The target is a putative bacterial transposase.

Target sequence: MAKRTRHATYNTNYHLVWCPKFRRPVLAGDVGKRLAELLPEYVRALDGEVIDLVVQPDHVHLFASFPPDLAISQIVYRLKGASARQLRKEFPHLKSRLPSLWTRSYYVGTAGNVSAATIQRYIDAQKGR

Starting binder sequence: QERKFSESELKELAELLDRMIALMTEIYEKEGAKSPKLKKIFSLEVKLFDSVLEIVSSGDGGDIEELFRDFDRQVREIEKSQ

In silico complex, binder last:
Amino acid sequence: MAKRTRHATYNTNYHLVWCPKFRRPVLAGDVGKRLAELLPEYVRALDGEVIDLVVQPDHVHLFASFPPDLAISQIVYRLKGASARQLRKEFPHLKSRLPSLWTRSYYVGTAGNVSAATIQRYIDAQKGR
Amino acid sequence: QERKFSESELKELAELLDRMIALMTEIYEKEGAKSPKLKKIFSLEVKLFDSVLEIVSSGDGGDIEELFRDFDRQVREIEKSQ
Repeated sequence: MAKRTRHATYNTNYHLVWCPKFRRPVLAGDVGKRLAELLPEYVRALDGEVIDLVVQPDHVHLFASFPPDLAISQIVYRLKGASARQLRKEFPHLKSRLPSLWTRSYYVGTAGNVSAATIQRYIDAQKGR
Repeated sequence: QERKFSESELKELAELLDRMIALMTEIYEKEGAKSPKLKKIFSLEVKLFDSVLEIVSSGDGGDIEELFRDFDRQVREIEKSQ
């Protein structure tokens, strides 16, 4: 998995995909623009680096590098939590119209570790199971 | 009714995504985040994901193997572009 050697630890590059609750297209316009400003700040606060980021009305696609100190599940939890807290504060309709900003599920891929099972799990999560 | 991907279709999709991620990782390590090639591949990956999720929700994606071959062709074209 890890390619660089710095005292036997180094960054991992993650492809992450997640979406708003019910896949509602709430990330259009000013909300999406604001999210694109916030996520890099949160990534840097976790000692990571955004490689590329695409915010679509109903999806977030993030390719980012992180050191191995935090499990990816904790990274995603903190990115979702911080962004949801701030966006719902700045855009009250996200609070009044949705029970939560994000779904619980997400897709994660790393080089050499993308499998049929990984994709099936994310697809199944989109069906509300 | 939602479209179910066959085991072979899921394997093809996984191989395609894995290759895109590996290529983006390689380009990032050699050229950095501002590489035009990296941005093009990531844009293509975004489109692939969107297509997959649309097929799942609509239940009709046409010829899935042709779709994946088309994305694979586009990735290879970007690889060769410089």

All structures and binding effects described here are computed, and none has been measured.

The first variant, D18Q + V46T, is predicted to bind more weakly than the starting design. In binder helix 1, Asp18 hydrogen-bonds to the target's loop backbone at Gly112 and Asn113, whereas the longer Gln18 bonds to the backbone of Ala111. In helix 2, Val46 touches the target's Val54 and His61, but the more polar Thr46 keeps only His61. Either change could be responsible, and neither is kept.

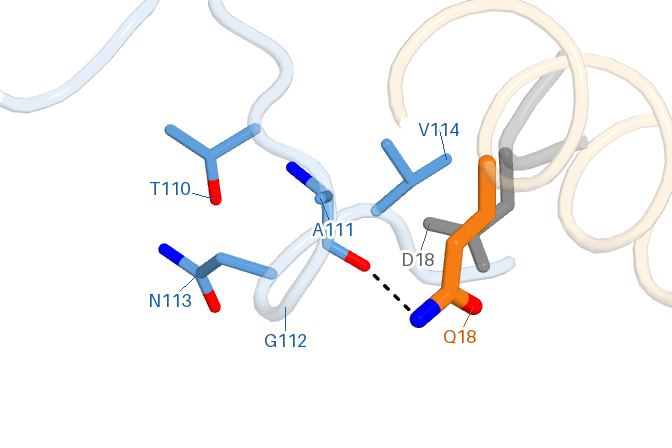
D18Q beside target residues Thr110 to Val114, with the old side chain gray, the new one orange and the target's residues blue. Throughout, dashed lines are the polar contacts of just the one model drawn; a bond that most other predictions lack is treated as absent in the text.

A14F + Y28H, both in helix 1, is also expected to be a weaker binder. Phe14 meets the same target residues as alanine, Val114 and Ser115, despite its bulk. His28 keeps tyrosine's hydrogen bond to the target's Glu49 but packs less against it. Binder Glu45 gains a bond to target His61, while Leu10 leaves target Ala116 and Asp18 loses its bond to Asn113. The larger ring at 14 may push the helix off this loop.

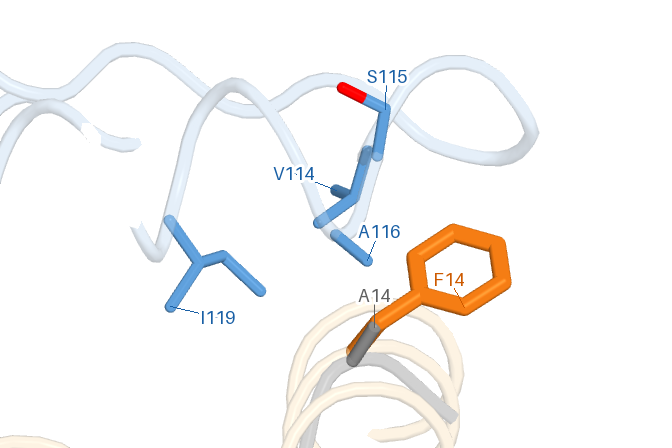
A14F with target residues Val114, Ser115, Ala116 and Ile119.

With A22P + A33L, the binder is less likely to bind, by the model. Pro22 rests against the target's Ala111, which alanine only grazed, but proline lacks a backbone NH and may strain helix 1. Leu33, in the following loop, touches target Ile51 just as alanine did, and binder Phe42 loses contact with target Leu62. The starting design stays.

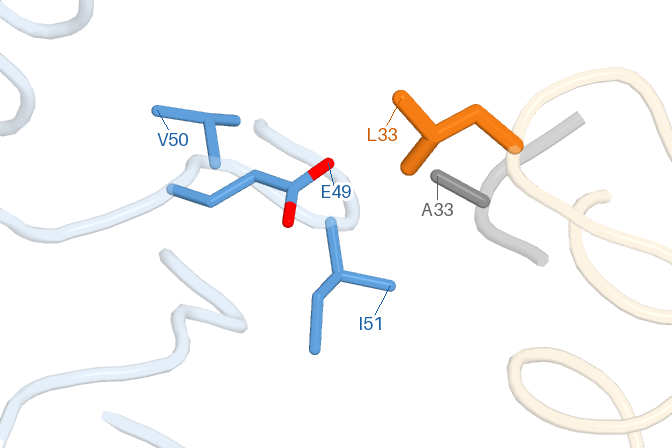
A33L near the target's Glu49, Val50 and Ile51.

D18L + D50Q is predicted to bind far more weakly, and the model cannot place it reliably on the target. Leucine's side chain cannot make Asp18's hydrogen bonds to the target loop. In helix 2, Gln50 lengthens and neutralizes an aspartate that bonded to the target's Gln56. Losing these polar anchors is a plausible cause, though their shares cannot be separated.

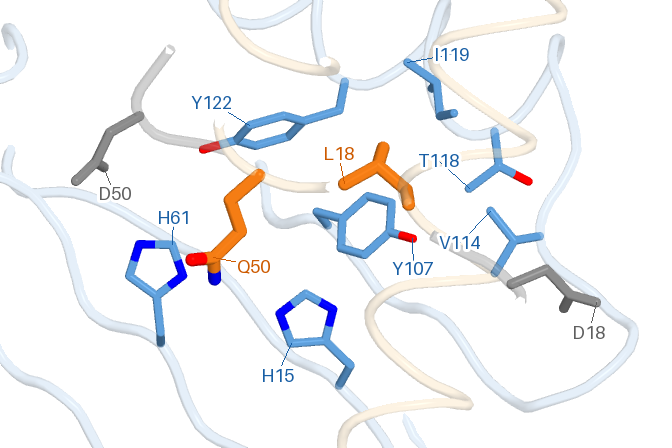
D18L + D50Q laid onto the earlier design's pose, with target residues including His61, Val114 and Tyr122.

F49L + L53G, both in helix 2, leaves predicted binding about the same. Binder Phe49 lies among the target's His15, Val17, His61, Tyr107 and Tyr122. The smaller Leu49 keeps His61 and Tyr122 and adds a backbone hydrogen bond with the latter. Gly53 gives up leucine's contacts with target Arg23 and His59, while binder Asp50 gains a bond to His61. Gains and losses may cancel, and the pair is not adopted.

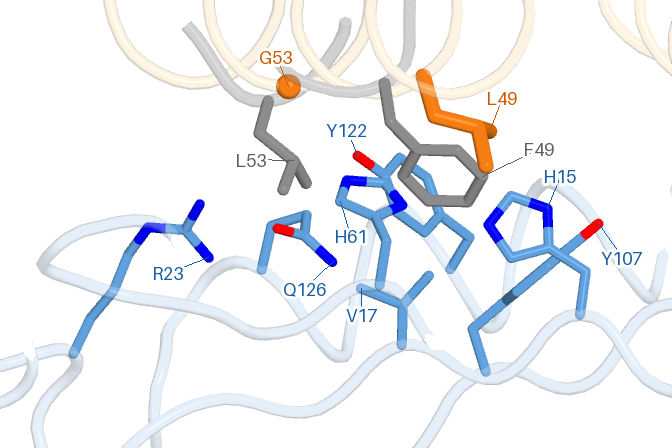
F49L + L53G with target residues including His15, Arg23, His61 and Tyr122.

I21L + F49L is predicted to bind more tightly. In helix 1, Leu21 keeps isoleucine's contacts with the target's Gly109, Thr110 and Ala111 but leaves His15. Leu49 again sits against target His61 and Tyr122, and binder Asp50 again bonds to His61. This time binder Leu53 is present and reaches the target's Ile123 and Gln126. A smaller residue at 49 may let helix 2 settle against the target helix, although Leu21 could equally supply the gain. This becomes the best design so far, with both mutations carried forward.

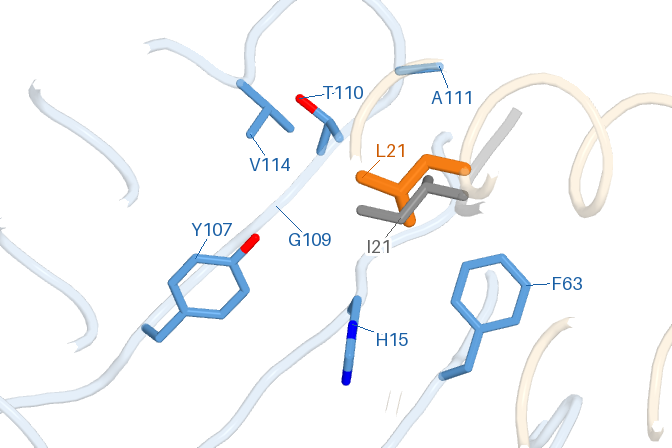
I21L with target residues including His15, Gly109, Thr110 and Ala111.

Built on that design, T25N + G61E is expected to be a stronger binder. In helix 1, Thr25 already hydrogen-bonds to the target's Asn13, and Asn25 keeps the bond while also packing against that residue. Binder position 61, in a loop, makes no lasting target contact as glycine or glutamate. The closer fit at Asn13 is the visible change, but an indirect effect of Glu61 is possible. Both mutations join the best design so far.

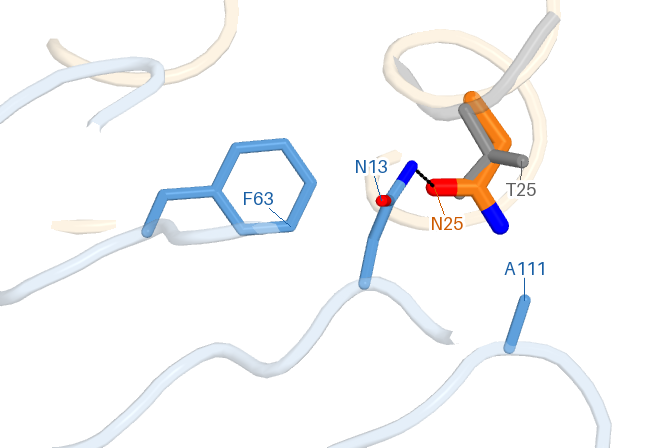
T25N with the target's Asn13, Phe63 and Ala111.

D18N + L53I is predicted to bind about as tightly as the best design so far. Asn18 preserves the bonds to the target backbone at Gly112 and Asn113 and adds one at Val114, while losing contact with Ala111. Ile53 covers target Tyr122, Ile123 and Gln126 as leucine does. Binder Leu17 gains target Val114 and Leu49 gains Tyr107, but Ala14 loses Ile119. These look like even trades, and neither mutation is kept.

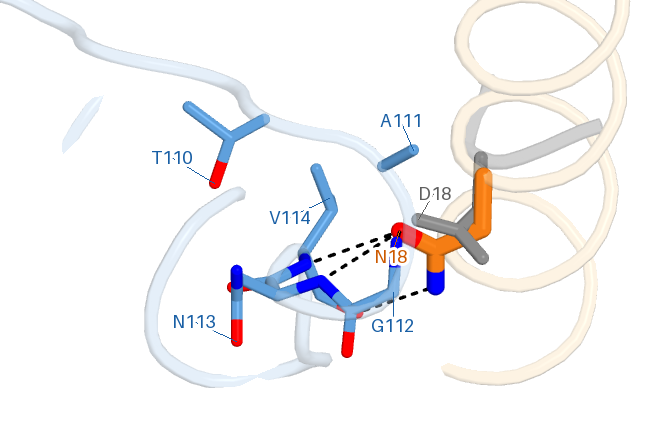
D18N against the target loop from Thr110 to Val114.

For D18N + S43A, the model finds binding no more or less likely. Asn18 repeats its bonding pattern, with the same shifts nearby. Position 43 in helix 2 has no persistent target contact as serine or alanine, so the hydroxyl appears dispensable. The best design so far stands.

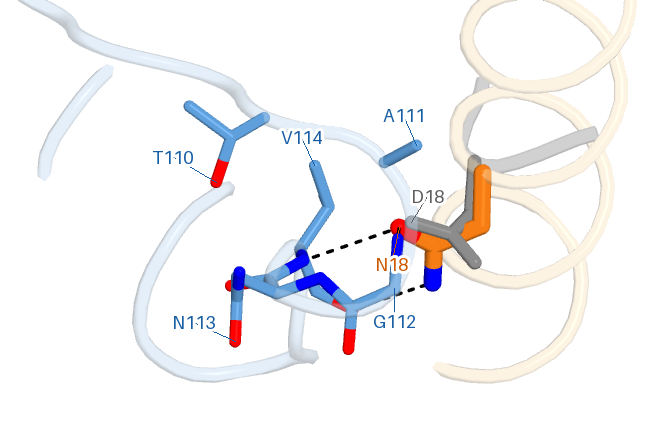
D18N with target residues including Gly112, Asn113 and Val114.

D18N + M20D is expected to be a far weaker binder, and no dependable complex emerges. Since Asn18 is tolerated in the preceding variants, suspicion falls on Asp20 in helix 1. Met20 has no stable contact with the target, so the interface does not explain the result. A short, charged residue with poor helix propensity may instead disturb the binder's own fold.

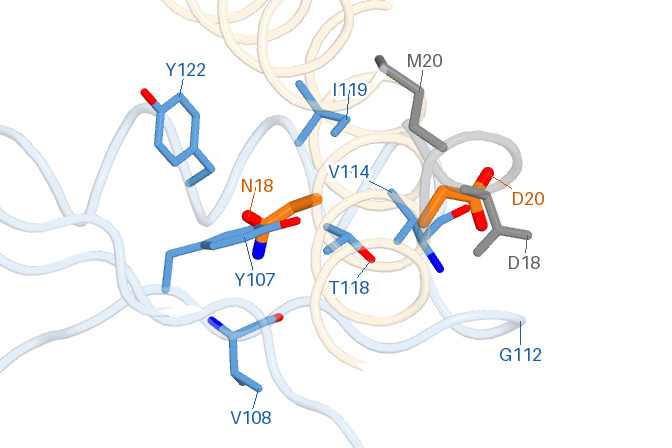
D18N + M20D laid onto the earlier design's pose, with target residues including Tyr107, Gly112, Val114 and Ile119.

Predicted binding holds roughly level with L13I + D18N. In helix 1, Ile13 touches the target's Ile119 as leucine does, suggesting that either hydrophobic shape serves. Asn18 bonds to the target loop as before, and binder Val46 loses contact with target Val54. Nothing is carried forward.

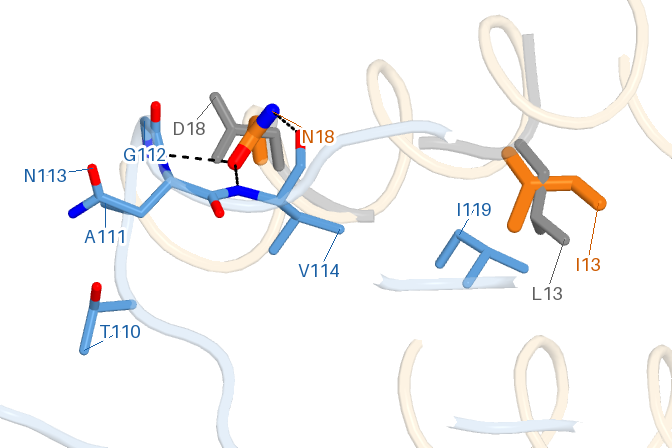
L13I + D18N with the target's Ile119 and Thr110 to Val114.

D18N + E45S is expected to be neither a stronger nor a weaker binder. In helix 2, Glu45 lies against the target's His15 and hydrogen-bonds to it, while the short Ser45 hardly reaches it. Asn18 makes its usual bonds, and binder Leu17 and Tyr28 lose target Ile119 and Asn13, respectively. The bond to His15 seems unnecessary, at least alongside Asn18. The best design so far is unchanged.

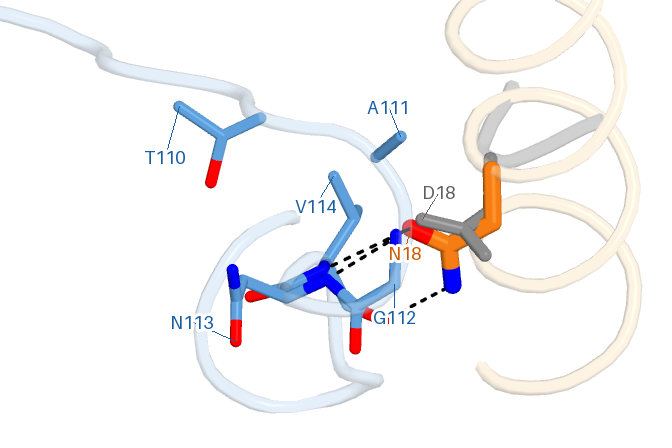
D18N beside target residues Thr110 to Val114.

R3Y + I27L is about as likely to bind, by the model. Neither position 3 in the binder's opening loop nor position 27 in helix 1 engages the target consistently, before or after mutation, which probably explains the indifference. Both are dropped.

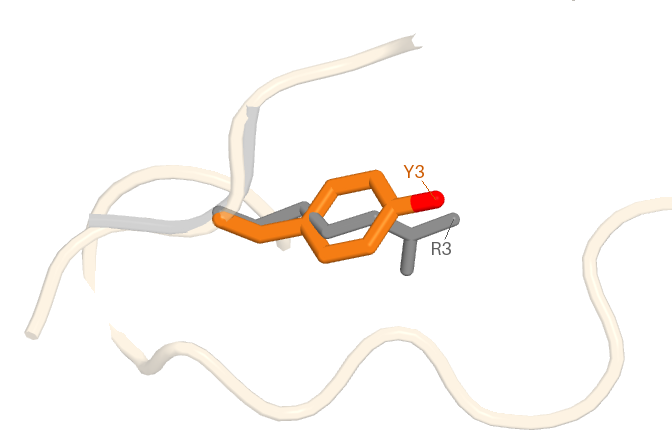
R3Y, with no target residue close enough to be drawn.

D18N + D72L also makes little difference to predicted binding. Asn18 again holds the target backbone from Gly112 to Val114. Position 72 is in binder helix 3 and stays clear of the interface, so trading its charge for a hydrophobic group gives the target nothing new. The variant is set aside.

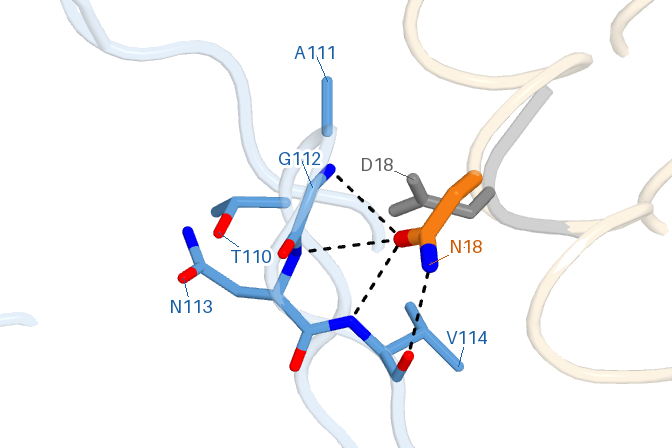
D18N and the target loop around Gly112, Asn113 and Val114.

Y28F + F42R is predicted to bind about equally well. Phe28 lacks the hydroxyl that bonds to the target's Glu49 and retains only Ile51. In helix 2, Phe42 spreads over target His15, Asp52, Val54, His61 and Phe63. Arg42 touches just Asp52 and Phe63, but forms a salt bridge with Asp52 and bonds to the backbone of His61. Binder Lys39 loses its own bridge to Asp52. New polar contacts may offset the lost packing, and the pair is not taken up.

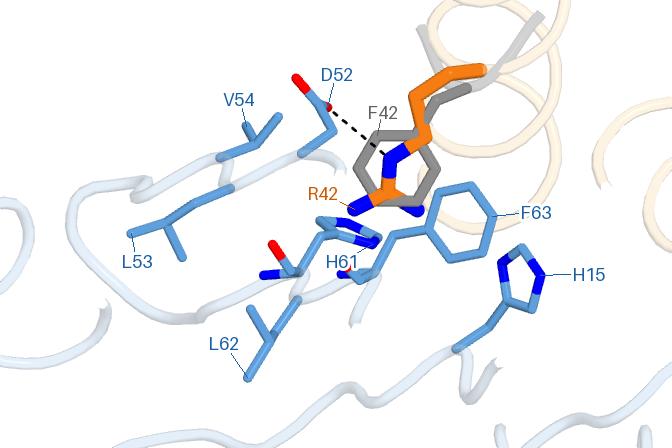
F42R with target residues including His15, Asp52, His61 and Phe63.

With G32L + E45N, the binder is far less likely to bind, by the model, and its position on the target is uncertain. Asn45 shortens the side chain that bonds to target His15, but serine is tolerated there, so losing that bond is an unlikely explanation by itself. Binder Gly32 makes no regular target contact and lies in the loop between helices 1 and 2. That turn may need a backbone shape that leucine adopts poorly, though neither mutation is tested alone.

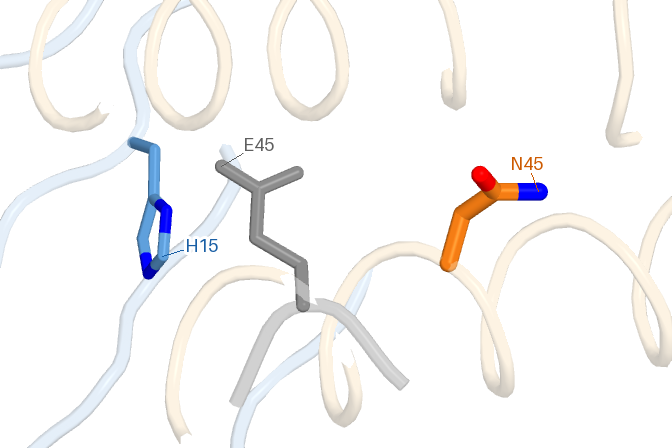
E45N laid onto the earlier design's pose, next to the target's His15.

D18N + L53A is expected to be a binder of similar strength. Asn18 behaves as before. Ala53 still touches the target's Tyr122 and Gln126 but no longer reaches Ile123, suggesting that a large side chain is optional here. The best design so far remains.

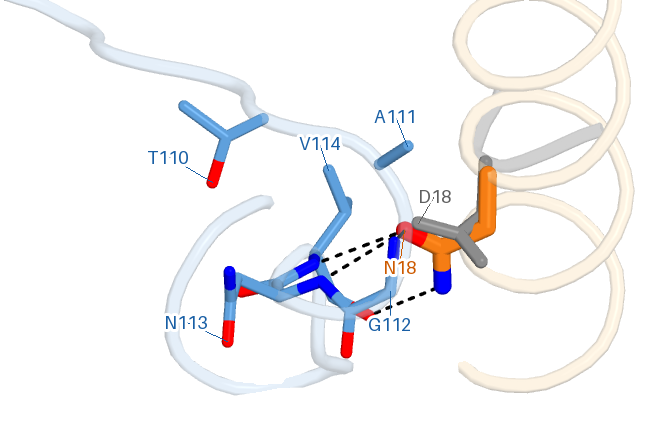
D18N with the target's Thr110, Ala111, Gly112, Asn113 and Val114.

Y28M + L53M yields no clear change in predicted binding. Met28 keeps the target's Ile51 but gives up Asn13, Ser65 and the bond to Glu49, and binder Asn25 and Ala33 lose packing nearby. Met53 matches leucine's contacts, while binder Asp50 gains a bond to target Gln56. Both sites appear to accept a flexible hydrophobic chain, but neither mutation is kept.

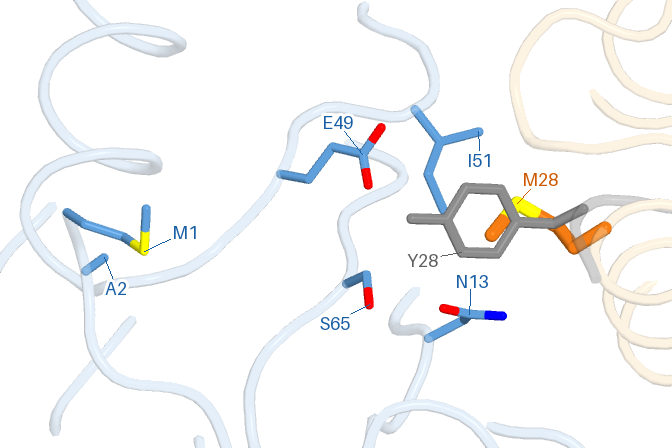
Y28M with target residues including Asn13, Glu49, Ile51 and Ser65.

The best design overall carries I21L + T25N + F49L + G61E. It has a confidently modelled interface and is predicted to bind more tightly than the starting design.

Final binder sequence: QERKFSESELKELAELLDRMLALMNEIYEKEGAKSPKLKKIFSLEVKLLDSVLEIVSSGDEGDIEELFRDFDRQVREIEKSQ

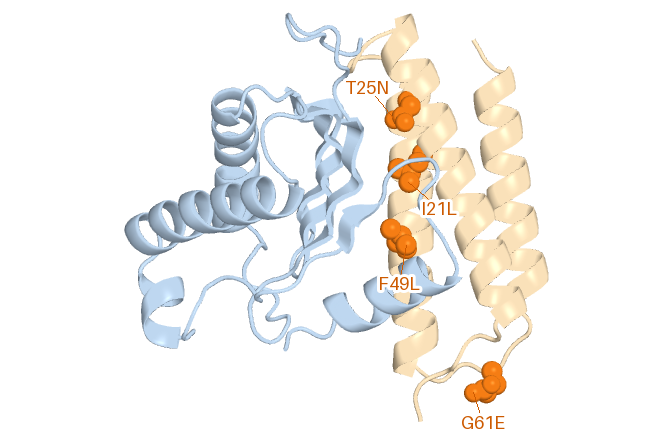
The final complex, with the target pale blue, the binder pale orange and the side chains that differ from the start as orange spheres.

The predictions favor a binder that lays two helices across the target's strands and adjoining helix. Hydrophobic side chains at binder positions 10, 13 and 17 cover target Ile119, those at 5, 52 and 56 cover Ile123, and Met24 and Phe42 meet Phe63. The improvements come in pairs: Leu21 against target Gly109 to Ala111 with Leu49 against His61 and Tyr122, then Asn25 against Asn13 with Glu61 away from the interface. Position 18 suits a short polar side chain, aspartate or asparagine, that bonds to the target's loop backbone, and Asp50 anchors helix 2 at target His59 and His61. Positions 28, 42 and 53 accept some variety.

The predictions argue most strongly against aspartate at binder position 20, leucine at 18 with glutamine at 50, and leucine at 32 with asparagine at 45. They also counsel caution with glutamine at 18, bulk at 14, proline within helix 1 and a polar residue at 46, although each was tried only alongside another mutation.